Reshaping a minibinder for a Xanthomonas RES domain protein

The target is a RES domain-containing protein from Xanthomonas: MTVIEIFPSAGVGLVKLGMSRAEVHAVMGAPSTSFRKVPTSAYPTDAWHHNGFQVFYGGIEPSVEFIELSANCGFEVLCLGQRVFSTPASRLVEKFLAVTPFDSFDKELGYSYVFPALELALWRPDMEEPQGEYFSTVDIGCVGYFSRKIPAESTGET

The starting binder is a helical protein of 66 residues: MTDEEFIKKANKAAGKLMNGEKDPDVIEVFYEILEKEGFEPYLKSILRAARFMNEEDREELLALIR

Predicted starting complex, target first:
């Protein structure tokens, strides 16, 4: 199984936050599909691996600002030494919490865990066992993507 | 229905779409949420689900928001 590593706020494998779309295509090849996140988006989202690896662009000269991996992407996904999709959700949260707090005021807490200092979010569609034992997606953003939107008091930091 | 019940319902529907279940009943959950007064707390779940929809359905759903 191919291993791919998340570098929080920096990138995933060969794809770096801040890359142009042409640079992404040079390292990933042509996407399997592309779609617009909203009708007014300047650039489509690119997807590979049955939509399990998605790259989102933003800005005037658009660059990668957000990457989403799904559990069905076909990679063993590593982040901070943890297997993101094959470590039980409670255990994974404990490991990441040992590094930095999550947003405790998230309205979807339990389904979603946002770690502002990592510009990273974990998500699962169900919190109940056995369906909720593992996370289904991990999101990675450029600096400020998540943290700009989260008040300091929500993480216990002033 | 409580906010917690809507959040649970929305996230479950998003999970089904992620797995390729494009049953009209699944998509109808998001239309119910959009019709509910004060749906802003559920917007995150709607946007997450929209990323798993085909382009036509996604554009239709997102046009109702903006």
């Amino acid at each position: 199984m191919t291993v791919i590593e998340i570098f929080p706020s920096a990138g995933v494998g060969l794809v770096k936050l801040g890359m142009s779309r042409a640079e992404v295509h040079a390292v990933m090849g042509a996407p399997s599909t592309s779609f617009r996140k909203v009708p007014t988006s300047a650039y489509p989202t690119d997807a590979w691996h049955h939509n399990g690896f998605q790259v989102f662009y933003g800005g005037i000269e658009p660059s990668v600002e957000f990457i989403e991996l799904s559990a069905n992407c076909g990679f063993e996904v590593l982040c901070l030494g943890q297997r993101v999709f094959s470590t039980p959700a409670s255990r994974l949260v404990e490991k990441f919490l040992a590094v930095t707090p999550f947003d405790s005021f998230d309205k979807e807490l339990g389904y979603s865990y946002v770690f502002p200092a990592l510009e990273l979010a974990l998500w699962r569609p169900d919190m109940e066992e056995p369906q909720g034992e593992y996370f289904s997606t991990v999101d990675i953003g450029c600096v400020g993507y998540f943290s700009r939107k989260i008040p300091a008091e929500s993480t216990g930091e002033t | 229905m409580t906010d917690e019940e809507f959040i649970k319902k929305a996230n479950k529907a998003a999970g089904k779409l992620m797995n390729g279940e494009k049953d009209p009943d699944v998509i109808e959950v998001f239309y119910e949420i959009l019709e509910k007064e004060g749906f802003e707390p559920y917007l995150k779940s709607i946007l997450r689900a929209a990323r798993f929809m085909n382009e036509e359905d996604r554009e239709e759903l997102l046009a109702l928001i903006r």

The site is a set of target strands and their neighboring loops. The binder's first helix lies against target Y111, W123 and P125. Its third helix presents basic side chains to target D106, E108, E68 and D139, and its fourth reaches target F35 and V38. Every structure and outcome here is computed, and none has been confirmed by experiment. Each variant is built from, and compared with, the best design up to that point, which we'll call the working design.

When it comes to R48F, E59A and L62F together, predicted binding gets worse. Binder R48 forms a salt bridge with target E108 and leans on W123. Phenylalanine keeps W123 and adds target E68 and T137, but has no charge to offer. Binder F62 extends from target V38 to P39, while position 59 stays marginal. The lost salt bridge is a plausible cost, though the replacements aren't tested separately.

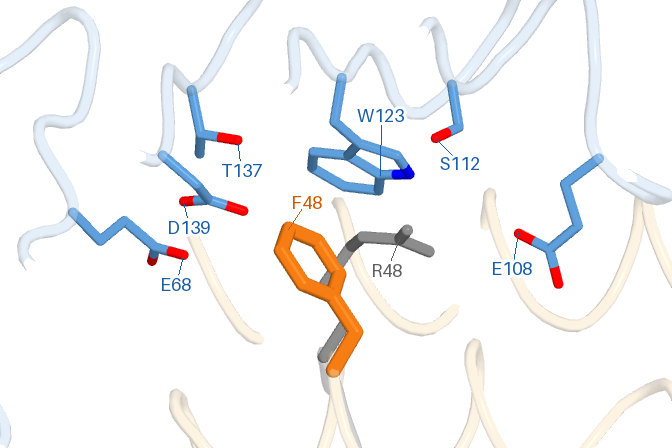
R48F near target E68, E108, W123 and T137, with the old side chain gray, the new one orange and target residues blue. In every panel, a dashed line is a polar contact in that particular model; the text counts only contacts that most of the models share.

After S45A, R58N and E59R, the predicted affinity is about the same. Alanine removes binder S45's hydrogen bond to target E108. Binder position 58 trades contact with target F35 for a hydrogen bond to the K37 backbone, and R59 only grazes target P39. Binder R51 also loses target F66. Either these contacts matter little or the gains and losses cancel.

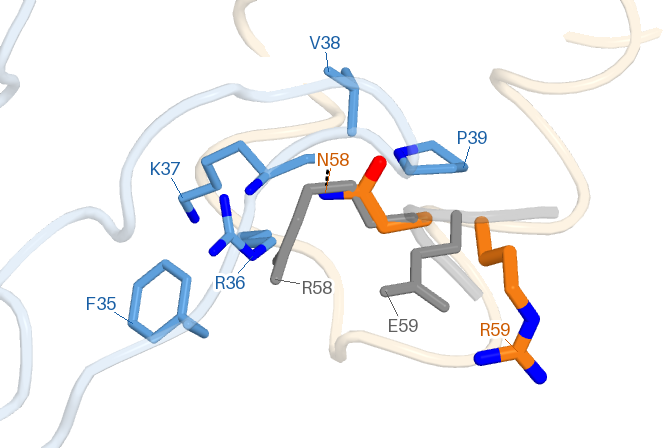
R58N and E59R beside the target stretch from F35 to P39.

In the R58M variant, the binder's modelled hold is essentially unchanged. Methionine rests against target K37 where arginine lay against F35. Binder R51 gains target K37 and loses F56, and binder L62 picks up target P39. A positive charge at position 58 seems dispensable.

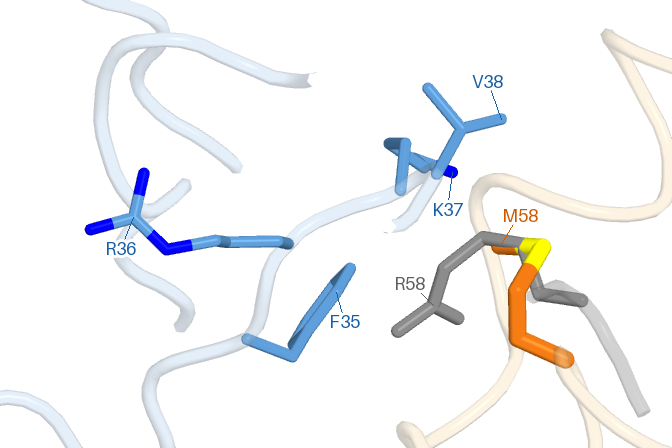
R58M with target F35, R36, K37 and V38.

Once N11F is in the sequence, affinity is expected to be far lower. Binder N11 nestles against target Y111 and P125 and hydrogen bonds to W123. With phenylalanine, no reliable binding arrangement emerges, so there are no new contacts to inspect. An aromatic ring might look suited to such neighbors, but it is bulkier and cannot make that hydrogen bond.

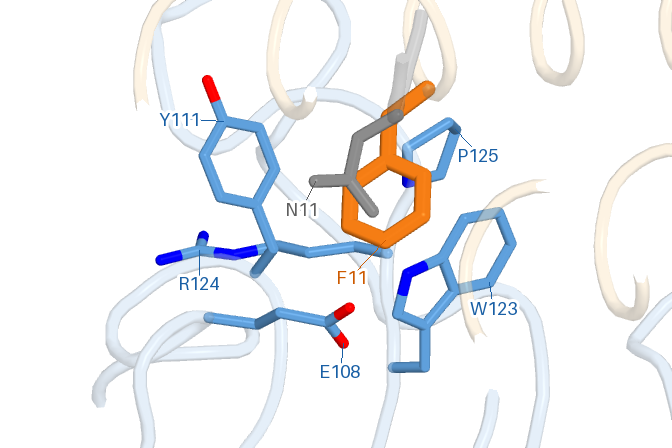
N11F among target Y111, W123 and P125.

With N11W, K44F and R48M, computed binding gets much worse, and the binder's placement becomes uncertain. Besides enlarging position 11, this set removes the charges that pair binder K44 with target D106 and binder R48 with target E108. Any of these could hurt, since hydrophobic side chains are poor partners for an acidic loop.

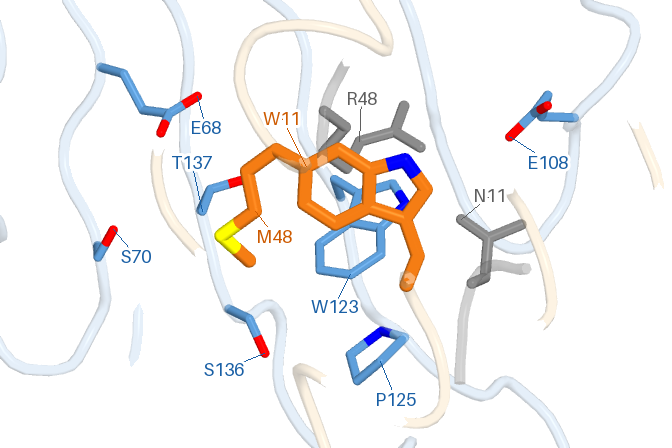
N11W and R48M near target E108, W123 and P125.

After E59N, the predicted affinity stays about where it was. Binder E59 hardly reaches target P39, and asparagine sits more fully against it. That extra contact at the rim of the site appears to be worth little.

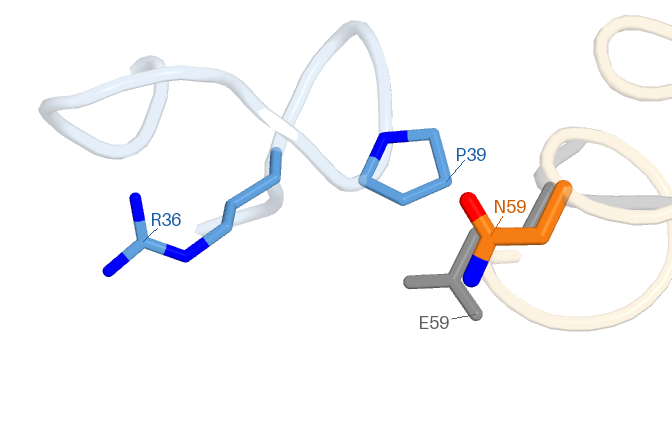
E59N beside target R36 and P39.

In the K44V, E55I and R58M variant, the modelled hold is much the same. Valine gives up binder K44's salt bridge to target D106 and its hydrogen bond to S112. Meanwhile, binder M58 meets target K37 and V38, and the previously unengaged position 55 brushes target R36 and V38. Binder R51 adds contact with target K37, including a backbone hydrogen bond, and binder E59 settles against target P39. These gains may offset the loss at 44.

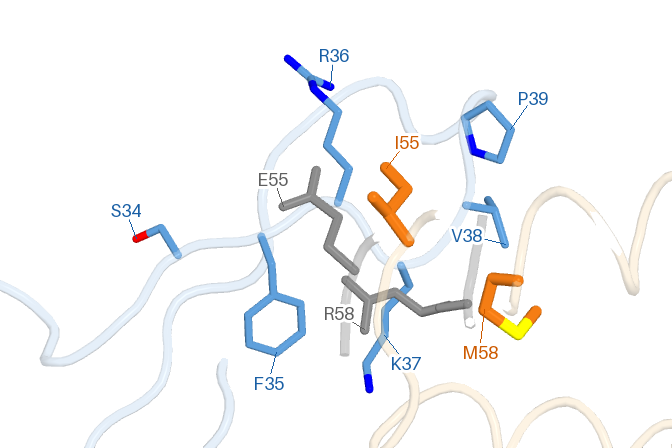
R58M and E55I along target residues S34 to P39.

Once N11D, K44R and R51A are in, affinity is expected to fall sharply, and the complex can't be modelled with confidence. Binder R51 normally lies across target F56 and F66 and forms salt bridges with E68 and D139, all beyond alanine's reach. Aspartate at 11 brings a negative charge near target E108, while arginine at 44 keeps the original charge. The first two look the likelier culprits, but the blame can't be divided.

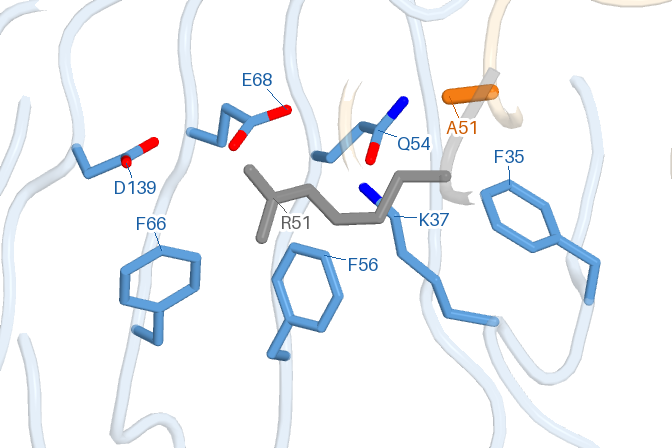
R51A with target F56, F66, E68 and D139.

Now, when it comes to N11T, F52Y and E59R, predicted binding gets worse. Binder T11 still touches target Y111 and P125, but its hydrogen bond goes to the P125 backbone instead of W123. Binder position 52, previously in faint contact, now meets target N51 and hydrogen bonds to E68, while R59 drifts free. Binder K12 gains a salt bridge to target D126, M18 moves from target S136 to W123, and R51 loses target D139. The new polar contacts apparently don't repay the old ones.

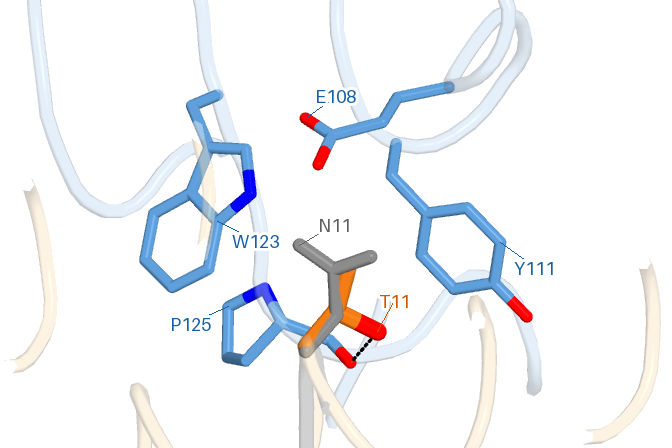
N11T with target E108, Y111, W123 and P125.

After K12M, A14W and S45N, the computed affinity is far lower, with no dependable placement for the binder. Binder A14 sits directly against target W123, so a tryptophan there may simply not fit. The set also alters binder S45, which hydrogen bonds to target E108, and K12, which skims target P125, so crowding is only one explanation.

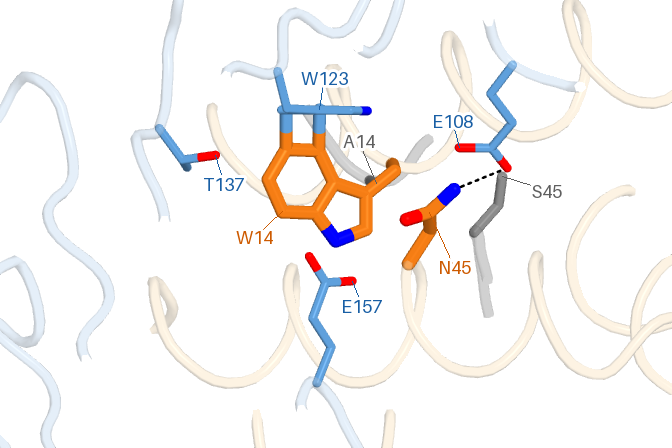
S45N and A14W near target E108, W123 and T137.

In the G15Q, R51D and R58P variant, the predicted hold is weaker, and the binder shifts on the target. Binder D51 finds a salt bridge with target K37 and a hydrogen bond with Q54, but puts a negative charge beside E68, the arginine's former partner. Binder Q15 rests on target P125, and P58, a poor helix former, no longer reaches target F35. Binder R48 switches from target E108 to D139. Charge repulsion at 51 may contribute to the rearrangement.

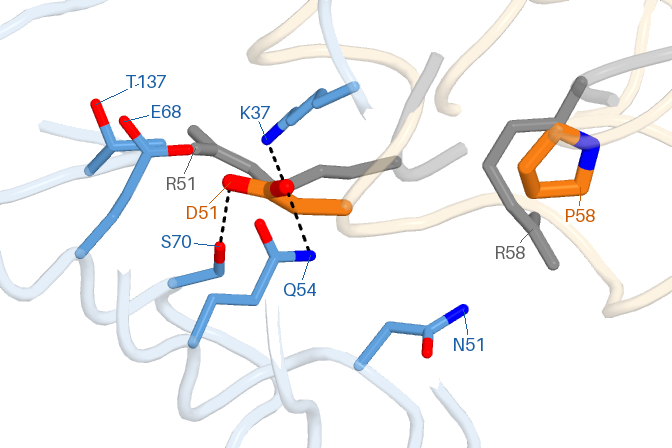
R51D and R58P near target K37, N51, Q54 and E68, with the old binder laid onto the new pose.

Once G15E, E55D and L62E are in the sequence, expected affinity drops steeply, and the model finds no convincing complex. Glutamate adds bulk and charge where binder G15 skirts target W123 and P125, and replaces binder L62's hydrophobic contact with target V38. Both changes put acids against largely nonpolar surfaces, which may be the trouble. Binder E55 has no lasting contact to lose.

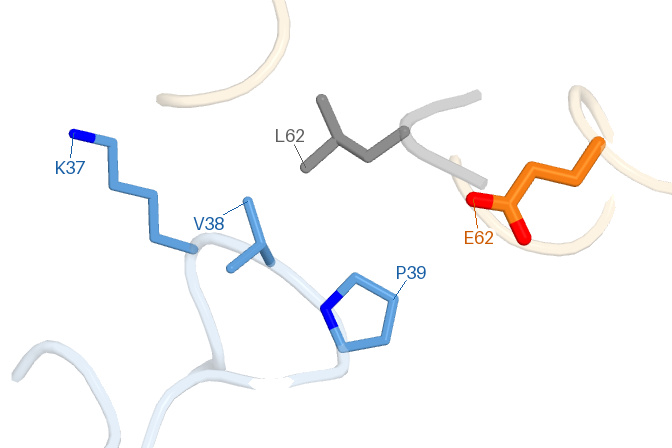
L62E beside target K37, V38 and P39, with the variant laid onto the earlier design's pose.

With N11I alone, predicted binding gets much worse, again without a trustworthy pose. Isoleucine is close to asparagine in size, so bulk alone is unlikely to explain the sensitivity of binder position 11. Asparagine's shape and its hydrogen bond to target W123 probably both matter, which also fits the setbacks in variants carrying phenylalanine, tryptophan, aspartate or threonine.

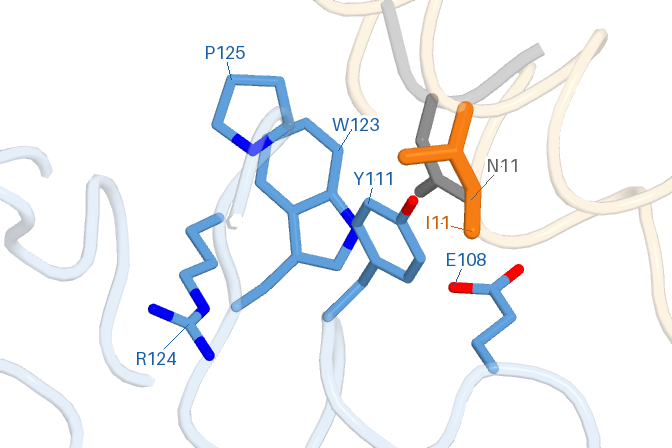
N11I among target Y111, W123 and P125.

After A14S, the predicted affinity is higher. Serine touches target W123 just as alanine does. Binder N11 now also rests against that tryptophan, and K44 adds a salt bridge to target E108, while S45 loses its hydrogen bond to E108 and R51 loses target F66. The serine's own contacts don't explain the gain, which may come from a subtle reseating of the binder. A14S becomes part of the working design.

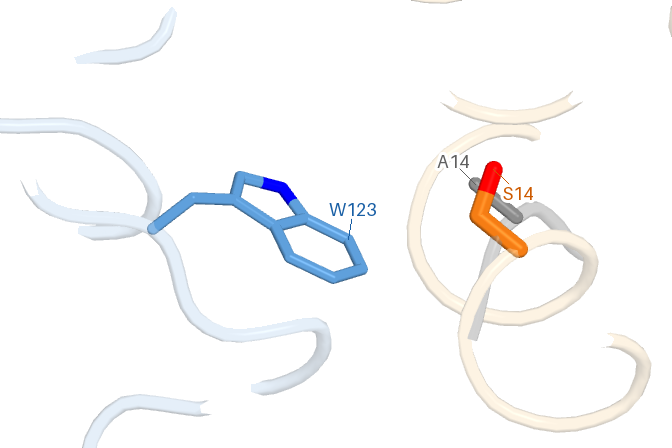
A14S against target W123.

In the S14T, K44R and E55D variant, the modelled hold is stronger. Binder T14 maintains the contact with target W123. Arginine at 44 keeps lysine's salt bridges to target D106 and E108 and adds a hydrogen bond to S112, perhaps because its broad tip can serve several partners. Binder D55 brushes target F35, Y42 gains target K107, and L47 loses target K37. No replacement can claim the credit alone, and all three carry forward.

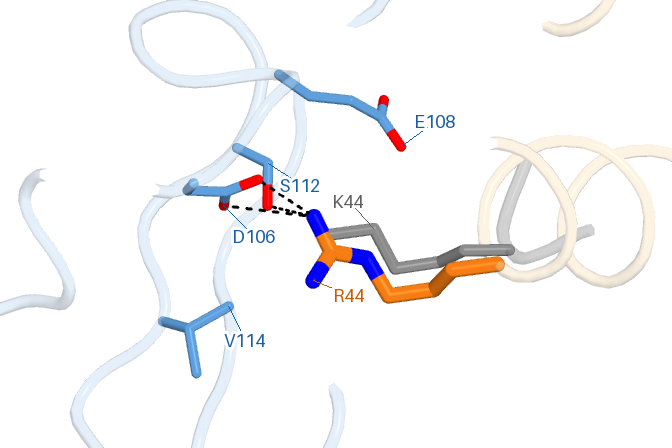
K44R with target D106, E108, S112 and V114.

Once Y42E is in the sequence, affinity is expected to be far lower. Binder Y42, in a loop, lies against target K107. Glutamate could in principle pair with that lysine, but makes no stable target contact. Binder P41 loses K107 too, and R44 loses its salt bridge to target E108, although K8, S45 and L47 regain contacts. The ring may support this corner, and an acid may be unwelcome near target D106 and E108.

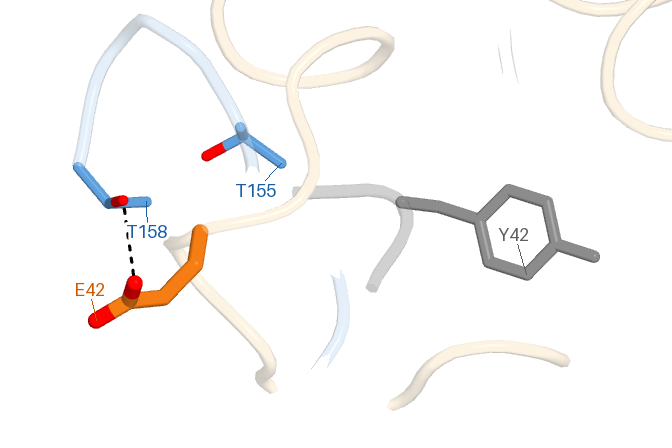
Y42E with target T155 and T158, with the old binder laid onto the new pose.

When it comes to I7L, L43R and F52H, predicted binding gets better. Binder position 7 keeps target Y111 and exchanges K107 for E108. Histidine at 52 hydrogen bonds to target E68, which phenylalanine could only graze, while position 43 stays off the target. Binder S45 recovers its hydrogen bond to target E108 as N11 loses one, and binder D3 and P41 lose target K107. The histidine is an appealing explanation, but tyrosine also bonded to E68 in a variant that fared worse. All three replacements join the working design.

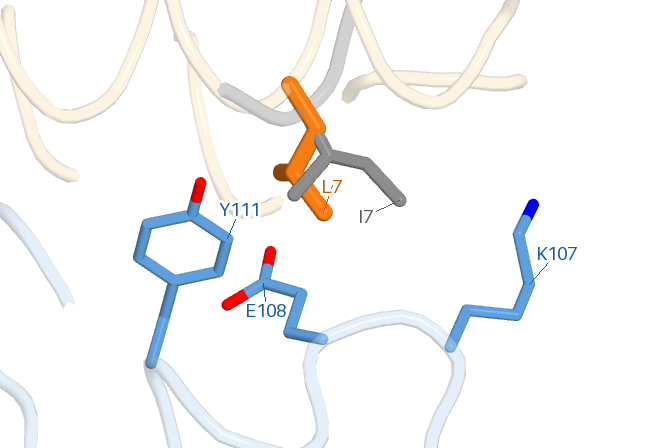
I7L with target K107, E108 and Y111.

That design is the best overall. It carries I7L, A14T, L43R, K44R, F52H and E55D, has a confidently modelled interface, and is predicted to bind far better than the start: MTDEEFLKKANKATGKLMNGEKDPDVIEVFYEILEKEGFEPYRRSILRAARHMNDEDREELLALIR

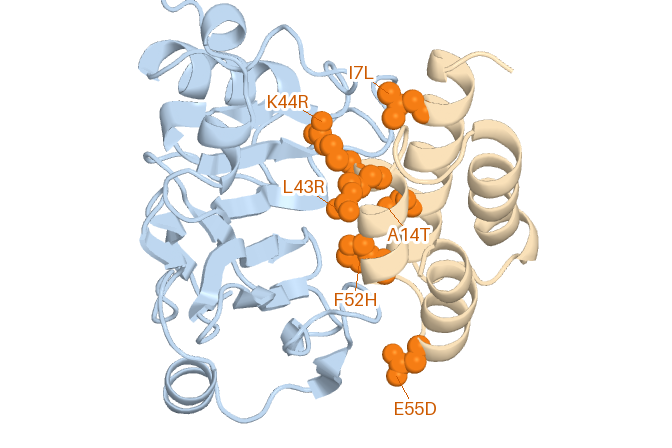
The whole final complex, with the target pale blue, the binder pale orange and side chains that differ from the start as orange spheres.

So what does this target want? Around target Y111, W123 and P125, the predictions favor asparagine at binder position 11, a small hydroxyl-bearing residue at 14, and hydrophobic support from L7 and M18. They argue against hydrophobic replacements at 11 and, less directly, against bulk at 14 or an acid at 15.

Facing the target's acids, the predictions favor arginines at binder positions 44, 48 and 51, pairing with target D106, E108 and E68, with S45 and H52 adding hydrogen bonds. Position 44 can lose its charge in at least one combination, whereas every variant that replaces R48 or R51 fares worse, though always alongside other changes. Keep the tyrosine at binder position 42, where glutamate is costly, and be wary of an acid in place of L62. Binder positions 55, 58 and 59, along the target's F35 to P39 edge, appear to leave the most room for choice.